# Substitutions in a minibinder against RimP

The target was ribosome maturation factor RimP from Prochlorococcus marinus subsp. pastoris.

Target sequence: MDKECKSNLESLLQGVAKEFNLKIHSLDILTNQNPIIVKIIICKTNKDDITLDDCSRFNNPAISVIENSNLLNCSYVLEISSQGVSDELTSERDFKTFKGFPVNVELNQKNSQIKFLNGLLYEKSKDYLAINIKGKIKKIPFNEVLKVSLCTFKD

Starting minibinder: MTPEEMVDAIRRRLRRNLVGVAAVEVVVTLRDGREIELPVESPADARDRVAEAARIAVDRLGEDPQVLVAYEYLDGRVRYASVVVRVR

In silico complex, binder last:
Amino acid sequence: MDKECKSNLESLLQGVAKEFNLKIHSLDILTNQNPIIVKIIICKTNKDDITLDDCSRFNNPAISVIENSNLLNCSYVLEISSQGVSDELTSERDFKTFKGFPVNVELNQKNSQIKFLNGLLYEKSKDYLAINIKGKIKKIPFNEVLKVSLCTFKD
Amino acid sequence: MTPEEMVDAIRRRLRRNLVGVAAVEVVVTLRDGREIELPVESPADARDRVAEAARIAVDRLGEDPQVLVAYEYLDGRVRYASVVVRVR
């Protein structure tokens, strides 16, 4: 599956999504899987939360577009999901909700390496992210934070 | 694809990290529009429940089995994921 095929499919699906007041937030084709996985994240054009009905109404039209395009000639898994933080925290609501939960913080390193920190989410302000690492609060300038994700401390 | 392979393909799409998820609900929609809901007692049981739903979907729908998973977060938000296996 090449980049042109993905782009063509995304264009077709965006056209269908408009008919349902939806937008394709992202489309990924995971070809290192058997069967391959077509992963579509949808959102509403008006930024409201996706409902069960939105997902359900889009399923069959999306399948039809993929089939009629002949861009895929193998068995595949189609996953259509609502836009949102699965385990990635991005909104102010996310950071309030998950206070005290284990997080992995990916930091922007100008030295060619990505740095990661693990700790308990303490708070987020506009200027910093605070995490608790073994009882000590570490404040990280938020402009150095690339990504914050829920994780498990099993390791 | 065999029925077992289709079940496995659906099961593998369940989120691995359920931290912050208060509840998981698994739904199979039948051809006549009826829904079979498989409530999940705790997130730890979700993988088995998804496998059970996938089996129902394969048995009742045959081709193109479909399962819907809803993740309810601690703040009441719900995220939906629909998984369909399309056999060519």

The structures and binding effects, however reasonable they look, were computed rather than measured.

1. The first design changed Arg15 and Asn17, both in a binder loop, to Glu, and Tyr80, on strand 4, to Phe. The loop residues had hydrogen-bonded to the backbones of target Ser86 and Leu150, respectively, while Tyr80 lay against target Thr51 and Leu52. In predicted binding, this variant fell far short of the starting sequence, which remained the working design. It could not be placed reliably on the target. The added negative charge may have been responsible, but the three effects could not be separated.

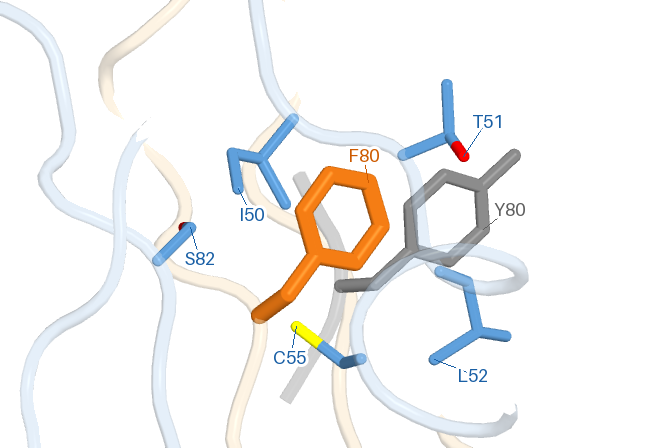
Tyr80 to Phe, with the old side chain gray, the new one orange, and target Ile50, Thr51, Leu52, Cys55 and Ser82 blue. Here and below, any dashes link polar atoms that lie close in one sampled model; the description keeps to bonds found in a majority of the models.

2. Ala9, which rested against target Pro35 from helix 1, was changed to Trp. Binding was expected to fall steeply, and no dependable arrangement of the complex emerged. An indole was probably too bulky for a place that had held a methyl group.

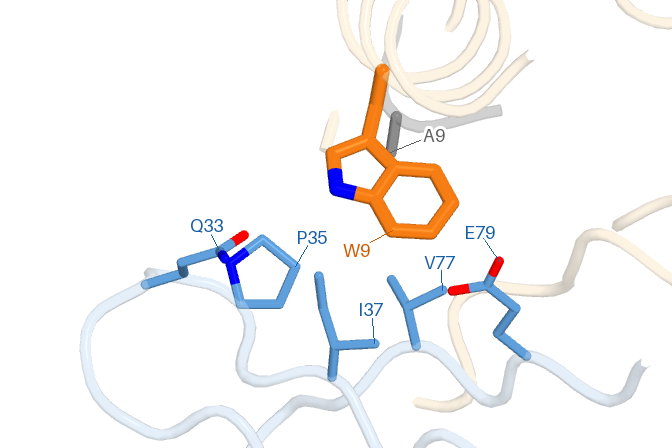
Ala9 to Trp, near target Gln33, Pro35, Ile37 and Val77.

3. Arg15 to Asn replaced the loop side chain that leaned on target Ser86 and bonded to its backbone. Predicted binding improved, and this became the working design. Asn15 only grazed target Asp155, while binder Arg13 and Val83 gained packing against target Glu79. The shorter side chain may have let the interface settle differently, since its own contacts did not explain the gain.

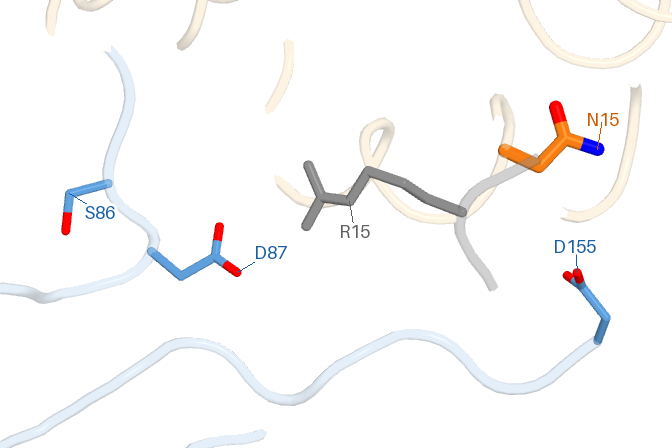
Arg15 to Asn, with target Ser86, Asp87 and Asp155.

4. Tyr73 to Phe removed the hydroxyl from a strand 3 residue that just brushed target Val85. The modelled interface became slightly weaker. Phe73 held no steady contact, and the binder shifted, separating its Val19 from target Leu150 and its Tyr80 from target Cys55. The small cost was therefore probably indirect.

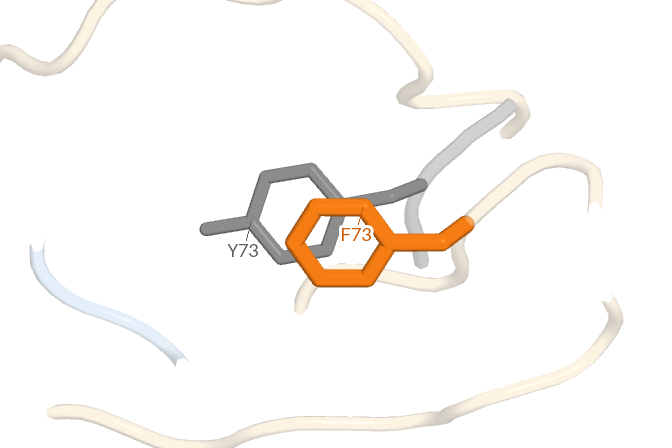
Tyr73 to Phe, with the old binder overlaid on the new pose and no target residue near enough to draw.

5. Asp64 to Ser altered a loop residue with no lasting hold on the target. Relative to the working design, it slightly weakened the predicted association. Ser64 also stayed clear of the target. Elsewhere, binder Leu68 left target Leu52 and salt bridges rearranged, but nothing at position 64 accounted for the result.

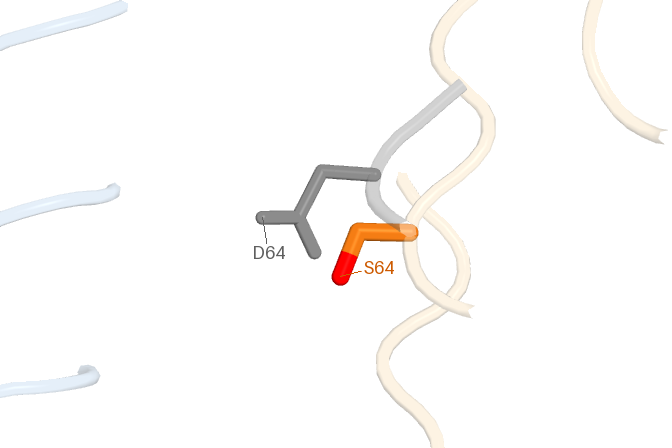
Asp64 to Ser, with no target residue within drawing distance.

6. Val84 to Ile enlarged a strand 4 residue that touched target Ile63 and Leu78 and paired with the Leu78 backbone. The variant's computed binding roughly matched that of the working design, and Val was retained. Ile84 made the same contacts, suggesting that this nonpolar patch accepted either beta-branched residue and gained little from the extra carbon.

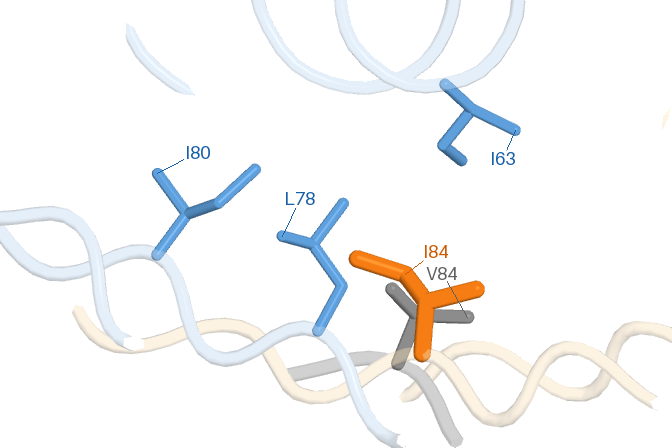
Val84 to Ile, beside target Ile63, Leu78 and Ile80.

7. Tyr80 to Val and Val83 to Ile came together on strand 4. The tyrosine had contacted target Ile50, Thr51, Leu52, Cys55 and Ser82, and Val83 had met target Glu79. The prediction was for a large drop in binding, with no trustworthy placement of the binder. Valine probably could not cover the surface that the ring had covered, although Ile83 may have contributed.

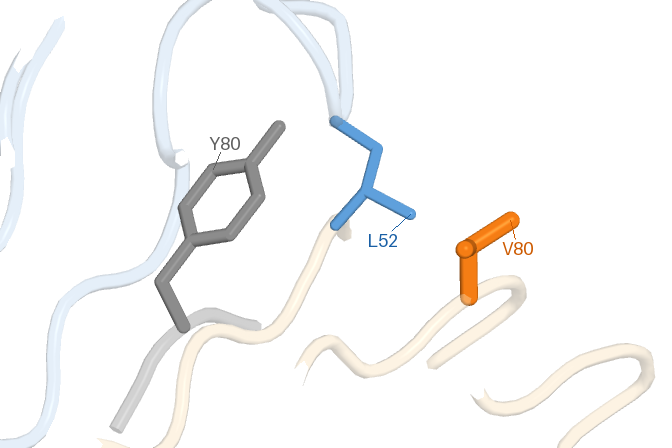
Tyr80 to Val near target Leu52, with the old binder superposed on the new pose.

8. Arg77 to Trp replaced a strand 4 residue that formed a salt bridge with target Asp94 and a hydrogen bond to the backbone of target Ser86. Predicted binding deteriorated sharply, and the binder's position became uncertain. A bulky, rigid indole may have fitted poorly in this partly acidic region, where flexible arginine could adapt.

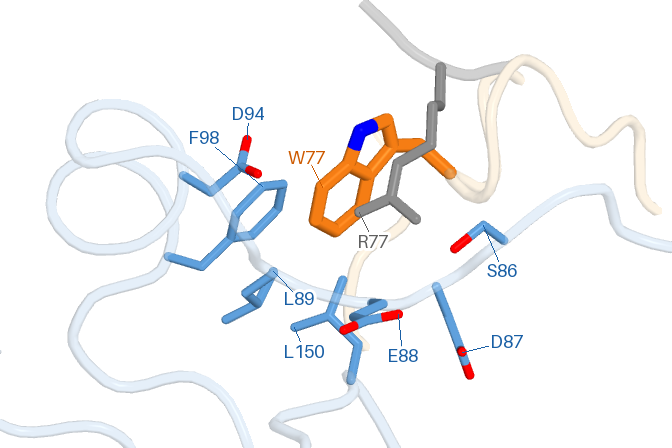
Arg77 to Trp, among target Ser86, Asp87, Glu88, Asp94 and Phe98.

9. This design combined Leu68 to Phe, Asp75 to Ser and Val85 to Ser. Leu68, on strand 3, had touched target Leu52, loop residue Asp75 had sat near the like charge of target Asp94, and Val85 had skimmed target Tyr76 and Val77. The computed interface became much weaker. Yet Phe68 reached target Leu52 and Cys55, Ser75 met target Arg93 and Phe98, and Ser85 stayed marginal. Binder Tyr80 lost its packing on target Thr51 and Leu52, so Phe68 may have crowded it out; serine may also have destabilized strand 4.

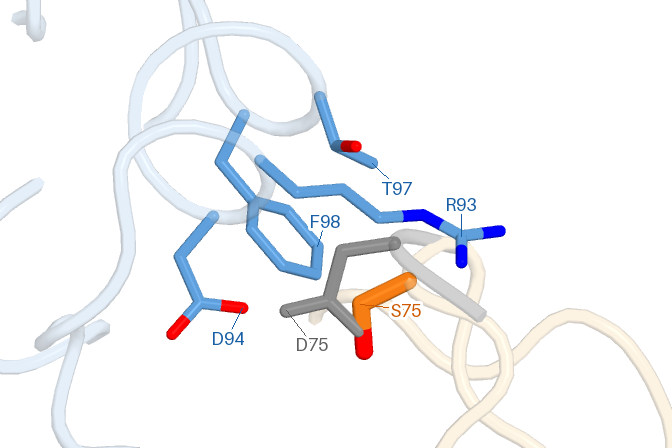
Asp75 to Ser, with target Arg93, Asp94, Thr97 and Phe98.

10. Tyr80 to Val was paired with Val84 to Tyr, changing the ring over target Ile50 to Leu52 and the small side chain against target Ile63 and Leu78. Compared with the working design, the pair greatly weakened the predicted association and left no reliable pose. Both designs containing Val80 had now fared badly, which suggested a need for the ring, though neither isolated that substitution.

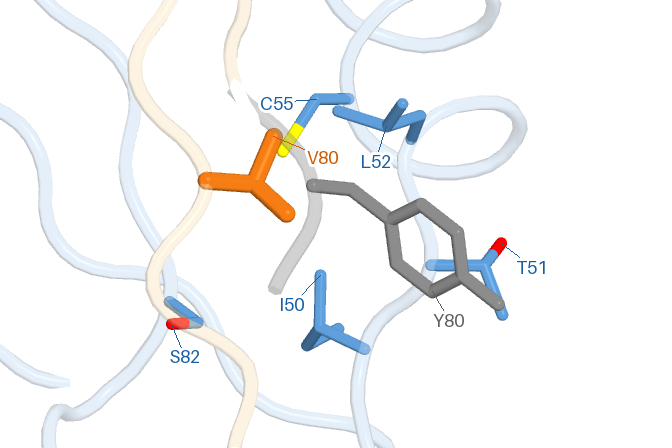
Tyr80 to Val, with target Ile50, Thr51, Leu52, Cys55 and Ser82.

11. Leu68 to Ala was made with Val78 to Ile and Val85 to Arg. Leu68 had pressed against target Leu52, whereas the two strand 4 valines had hardly reached the target. In modelled binding, the variant underperformed the working design. All three new side chains made only glancing contact, and the binder moved, parting its Arg86 from target Glu67. Lost nonpolar cover for target Leu52 was one plausible cause.

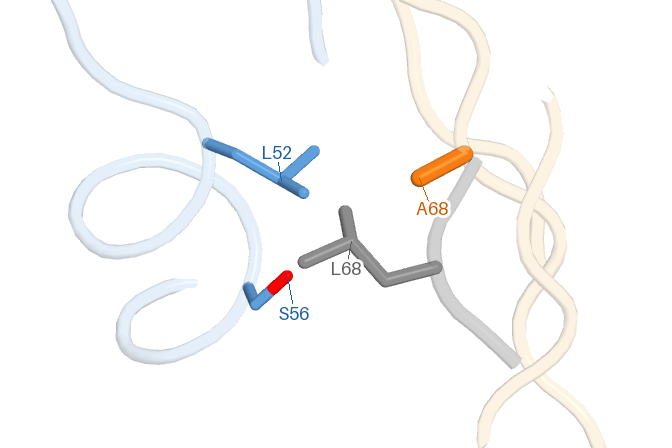
Leu68 to Ala, next to target Leu52 and Ser56.

12. Arg47 to Ile, on helix 2, accompanied Val83 to Arg and Val87 to Tyr. The old residues had touched target Phe153, Glu79 and, faintly, Ser75, respectively. Binding was expected to fall. Arg83 did form a salt bridge with target Glu79, but Ile47 lost contact, Tyr87 stayed peripheral and the pose shifted. The new charge pair apparently could not offset the other changes.

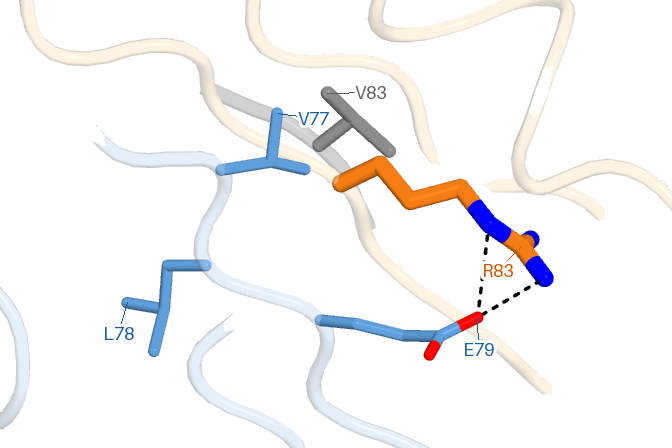
Val83 to Arg, alongside target Val77, Leu78 and Glu79.

13. Tyr80 to Phe was combined with Val87 to Asp. Tyr80 had covered the target patch around Leu52, while Val87, in the binder's tail, had scarcely met target Ser75. Predicted binding improved, and both substitutions entered the working design. Phe80 kept target Ile50, Thr51 and Leu52 and the backbone pairing with target Ser82, and Asp87 hydrogen-bonded to target Ser75. That bond may have secured the tail, though either substitution could have supplied the gain. The tolerance of Phe80 also made the glutamates the likelier problem in design 1.

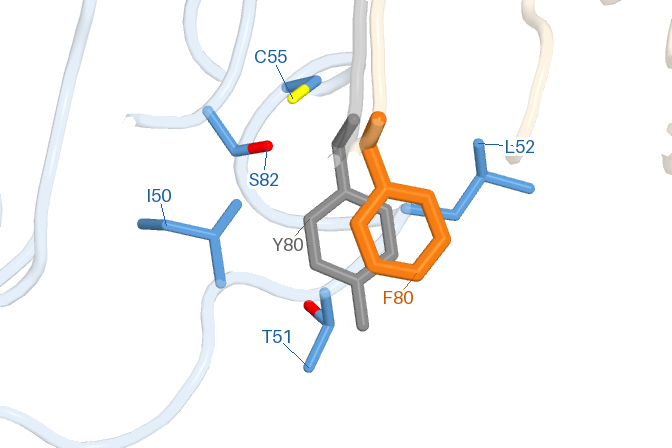
Tyr80 to Phe, shown with target Ile50, Thr51, Leu52, Cys55 and Ser82.

14. Strand 4 received Arg77 to Phe, Phe80 to Tyr and Arg86 to Val. The arginines had formed salt bridges with target Asp94 and Glu67, respectively, and Phe80 had lain over target Ile50 to Leu52. The modelled interface became neither clearly stronger nor weaker, so the working design stood. Phe77 leaned on target Arg93, Tyr80 preserved the ring contacts, and Val86 retained packing against target Ile63 and Tyr76. Neither salt bridge seemed essential, so the trouble with Trp77 was more likely bulk than lost charge.

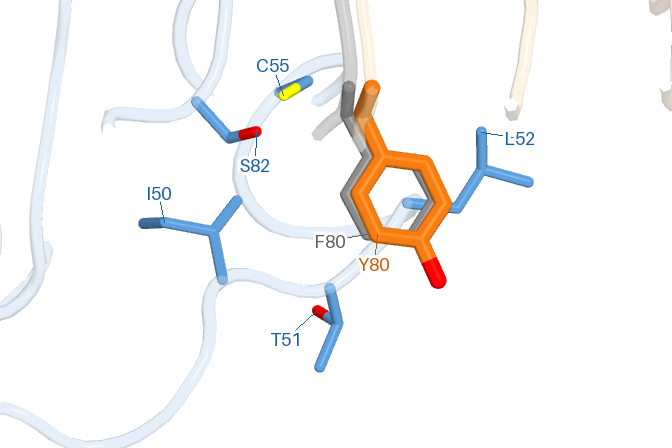
Phe80 to Tyr, beside target Ile50, Thr51, Leu52, Cys55 and Ser82.

15. Arg88 to His changed the binder's terminal residue, which lay against target Glu67, Cys74 and Tyr76 and bonded to the backbone of target Leu72. The predicted association was essentially unaltered from the working design, and Arg was kept. His88 gave up the Leu72 bond but hydrogen-bonded to target Glu67 and stayed against Cys74 and Tyr76, apparently an even exchange.

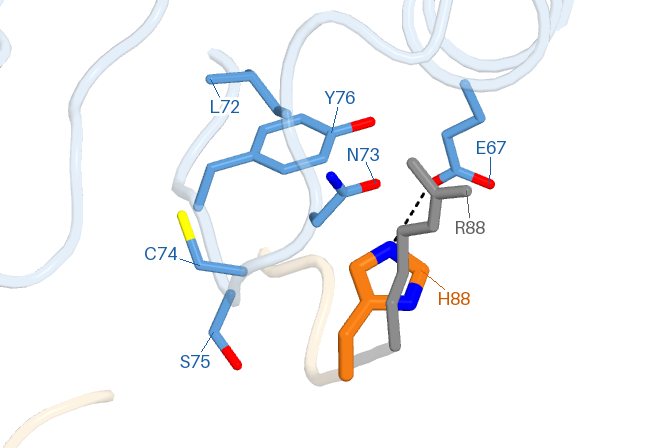
Arg88 to His, with target Glu67, Leu72, Cys74, Ser75 and Tyr76.

16. Met1 to Phe was paired with Arg86 to Leu. Met1 had touched target Pro35 and Ser75, and Arg86 had engaged target Ile63, Glu67 and Tyr76. The variant's predicted binding paralleled that of the working design, and it was not carried forward. Phe1 kept only Pro35, while Leu86 lost the salt bridge but preserved the packing and the backbone bond to target Tyr76. Aliphatic contact again seemed sufficient at position 86.

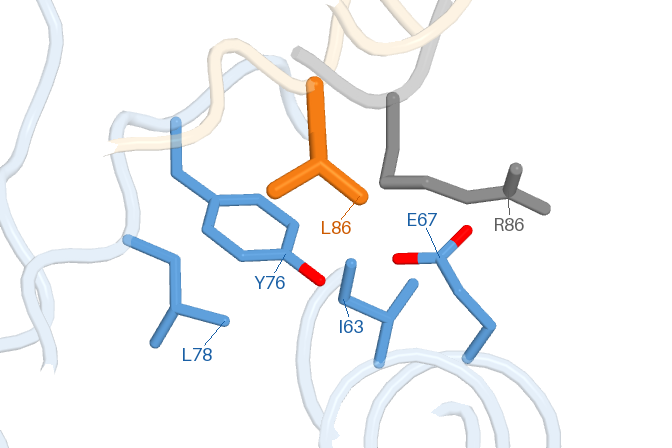
Arg86 to Leu, among target Ile63, Glu67, Tyr76 and Leu78.

17. Thr29 to Arg, on strand 1, joined Ala81 to Ser and Ser82 to Leu, on strand 4. Thr29 had made no stable contact, Ala81 had touched target Ser81, and binder Ser82 had hydrogen-bonded to target Asn59. Binding was predicted to rise, and this became the working design. Arg29 bonded to target Ser56, and binder Ser81 to target Ser81. Leu82 packed against target Asn59 and Ile80 while keeping the backbone pairing with Ile80. Extra buried surface and the new hydrogen bonds could each have helped, but their shares were unresolved.

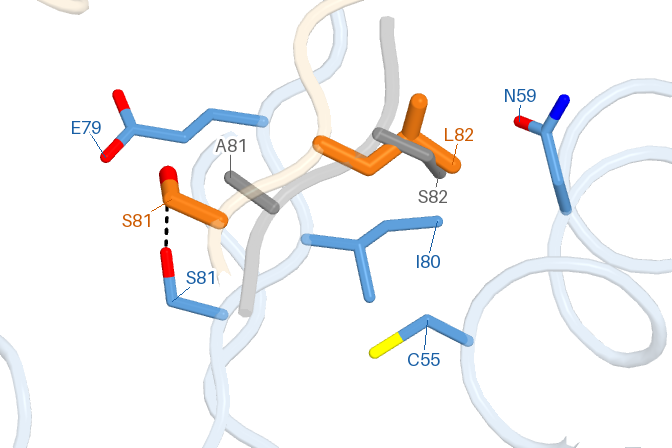
Ser82 to Leu and Ala81 to Ser, with target Cys55, Asn59, Glu79, Ile80 and Ser81.

18. Leu68 to Trp and Tyr71 to Val changed strand 3 residues that rested on target Leu52 and Val85, respectively. Computed binding deteriorated, and both were dropped. Trp68 still touched only Leu52, Val71 had no lasting contact, and binder Arg79 lost its hold on target Gln83 and Val85. Removing the tyrosine ring may have loosened this area, though the bulk of Trp68 could also have mattered.

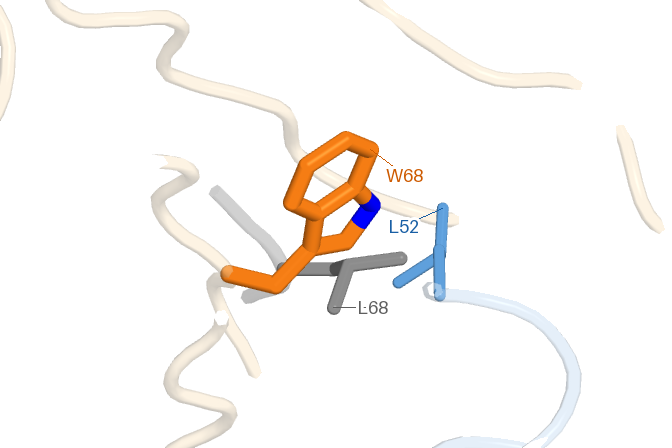
Leu68 to Trp, beside target Leu52.

The best overall was design 17, which carried Arg15 to Asn, Thr29 to Arg, Tyr80 to Phe, Ala81 to Ser, Ser82 to Leu and Val87 to Asp. Its interface was modelled with confidence, and its predicted binding was far better than that of the starting design.

Final sequence: MTPEEMVDAIRRRLNRNLVGVAAVEVVVRLRDGREIELPVESPADARDRVAEAARIAVDRLGEDPQVLVAYEYLDGRVRFSLVVVRDR

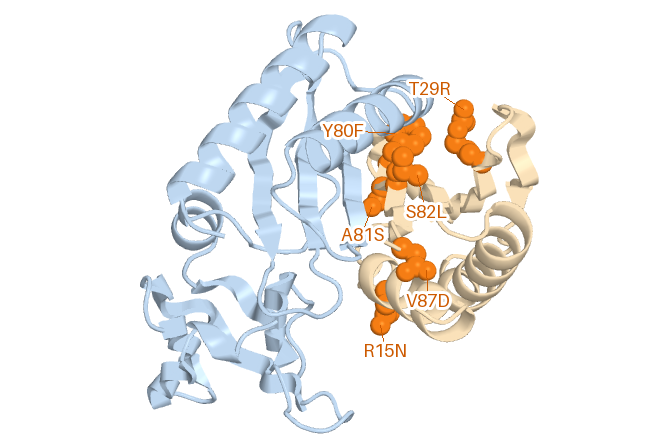
The whole final complex, with the target pale blue, the binder pale orange and side chains that differ from the start as orange spheres.

Against this target, the predictions favored a binder strand that paired with a target strand, with binder positions 80, 82, 84 and 86 bonding to the backbones of target Ser82, Ile80, Leu78 and Tyr76. The side chains at those positions supplied much of the packing. Position 80 did best with Phe or Tyr over target Ile50 to Leu52, supported by Leu68. The best design had Leu at 82, while 84 accepted Val or Ile and 86 accepted Arg, Val or Leu. Around this core, the predictions favored Asn15 and combinations that placed hydrogen-bonding side chains at 29, 81 and 87 opposite target serines. Either Arg or His served at 88.

The predictions argued against Trp at binder positions 9 and 77. Less directly, because other substitutions came with them, they also disfavored Val at 80, glutamates at 15 and 17, a tiny or aromatic residue at 68, and loss of the ring at 71. Preserving the strand pairing and the fit of its side chains appeared to matter more than the individual salt bridges at 77 and 86.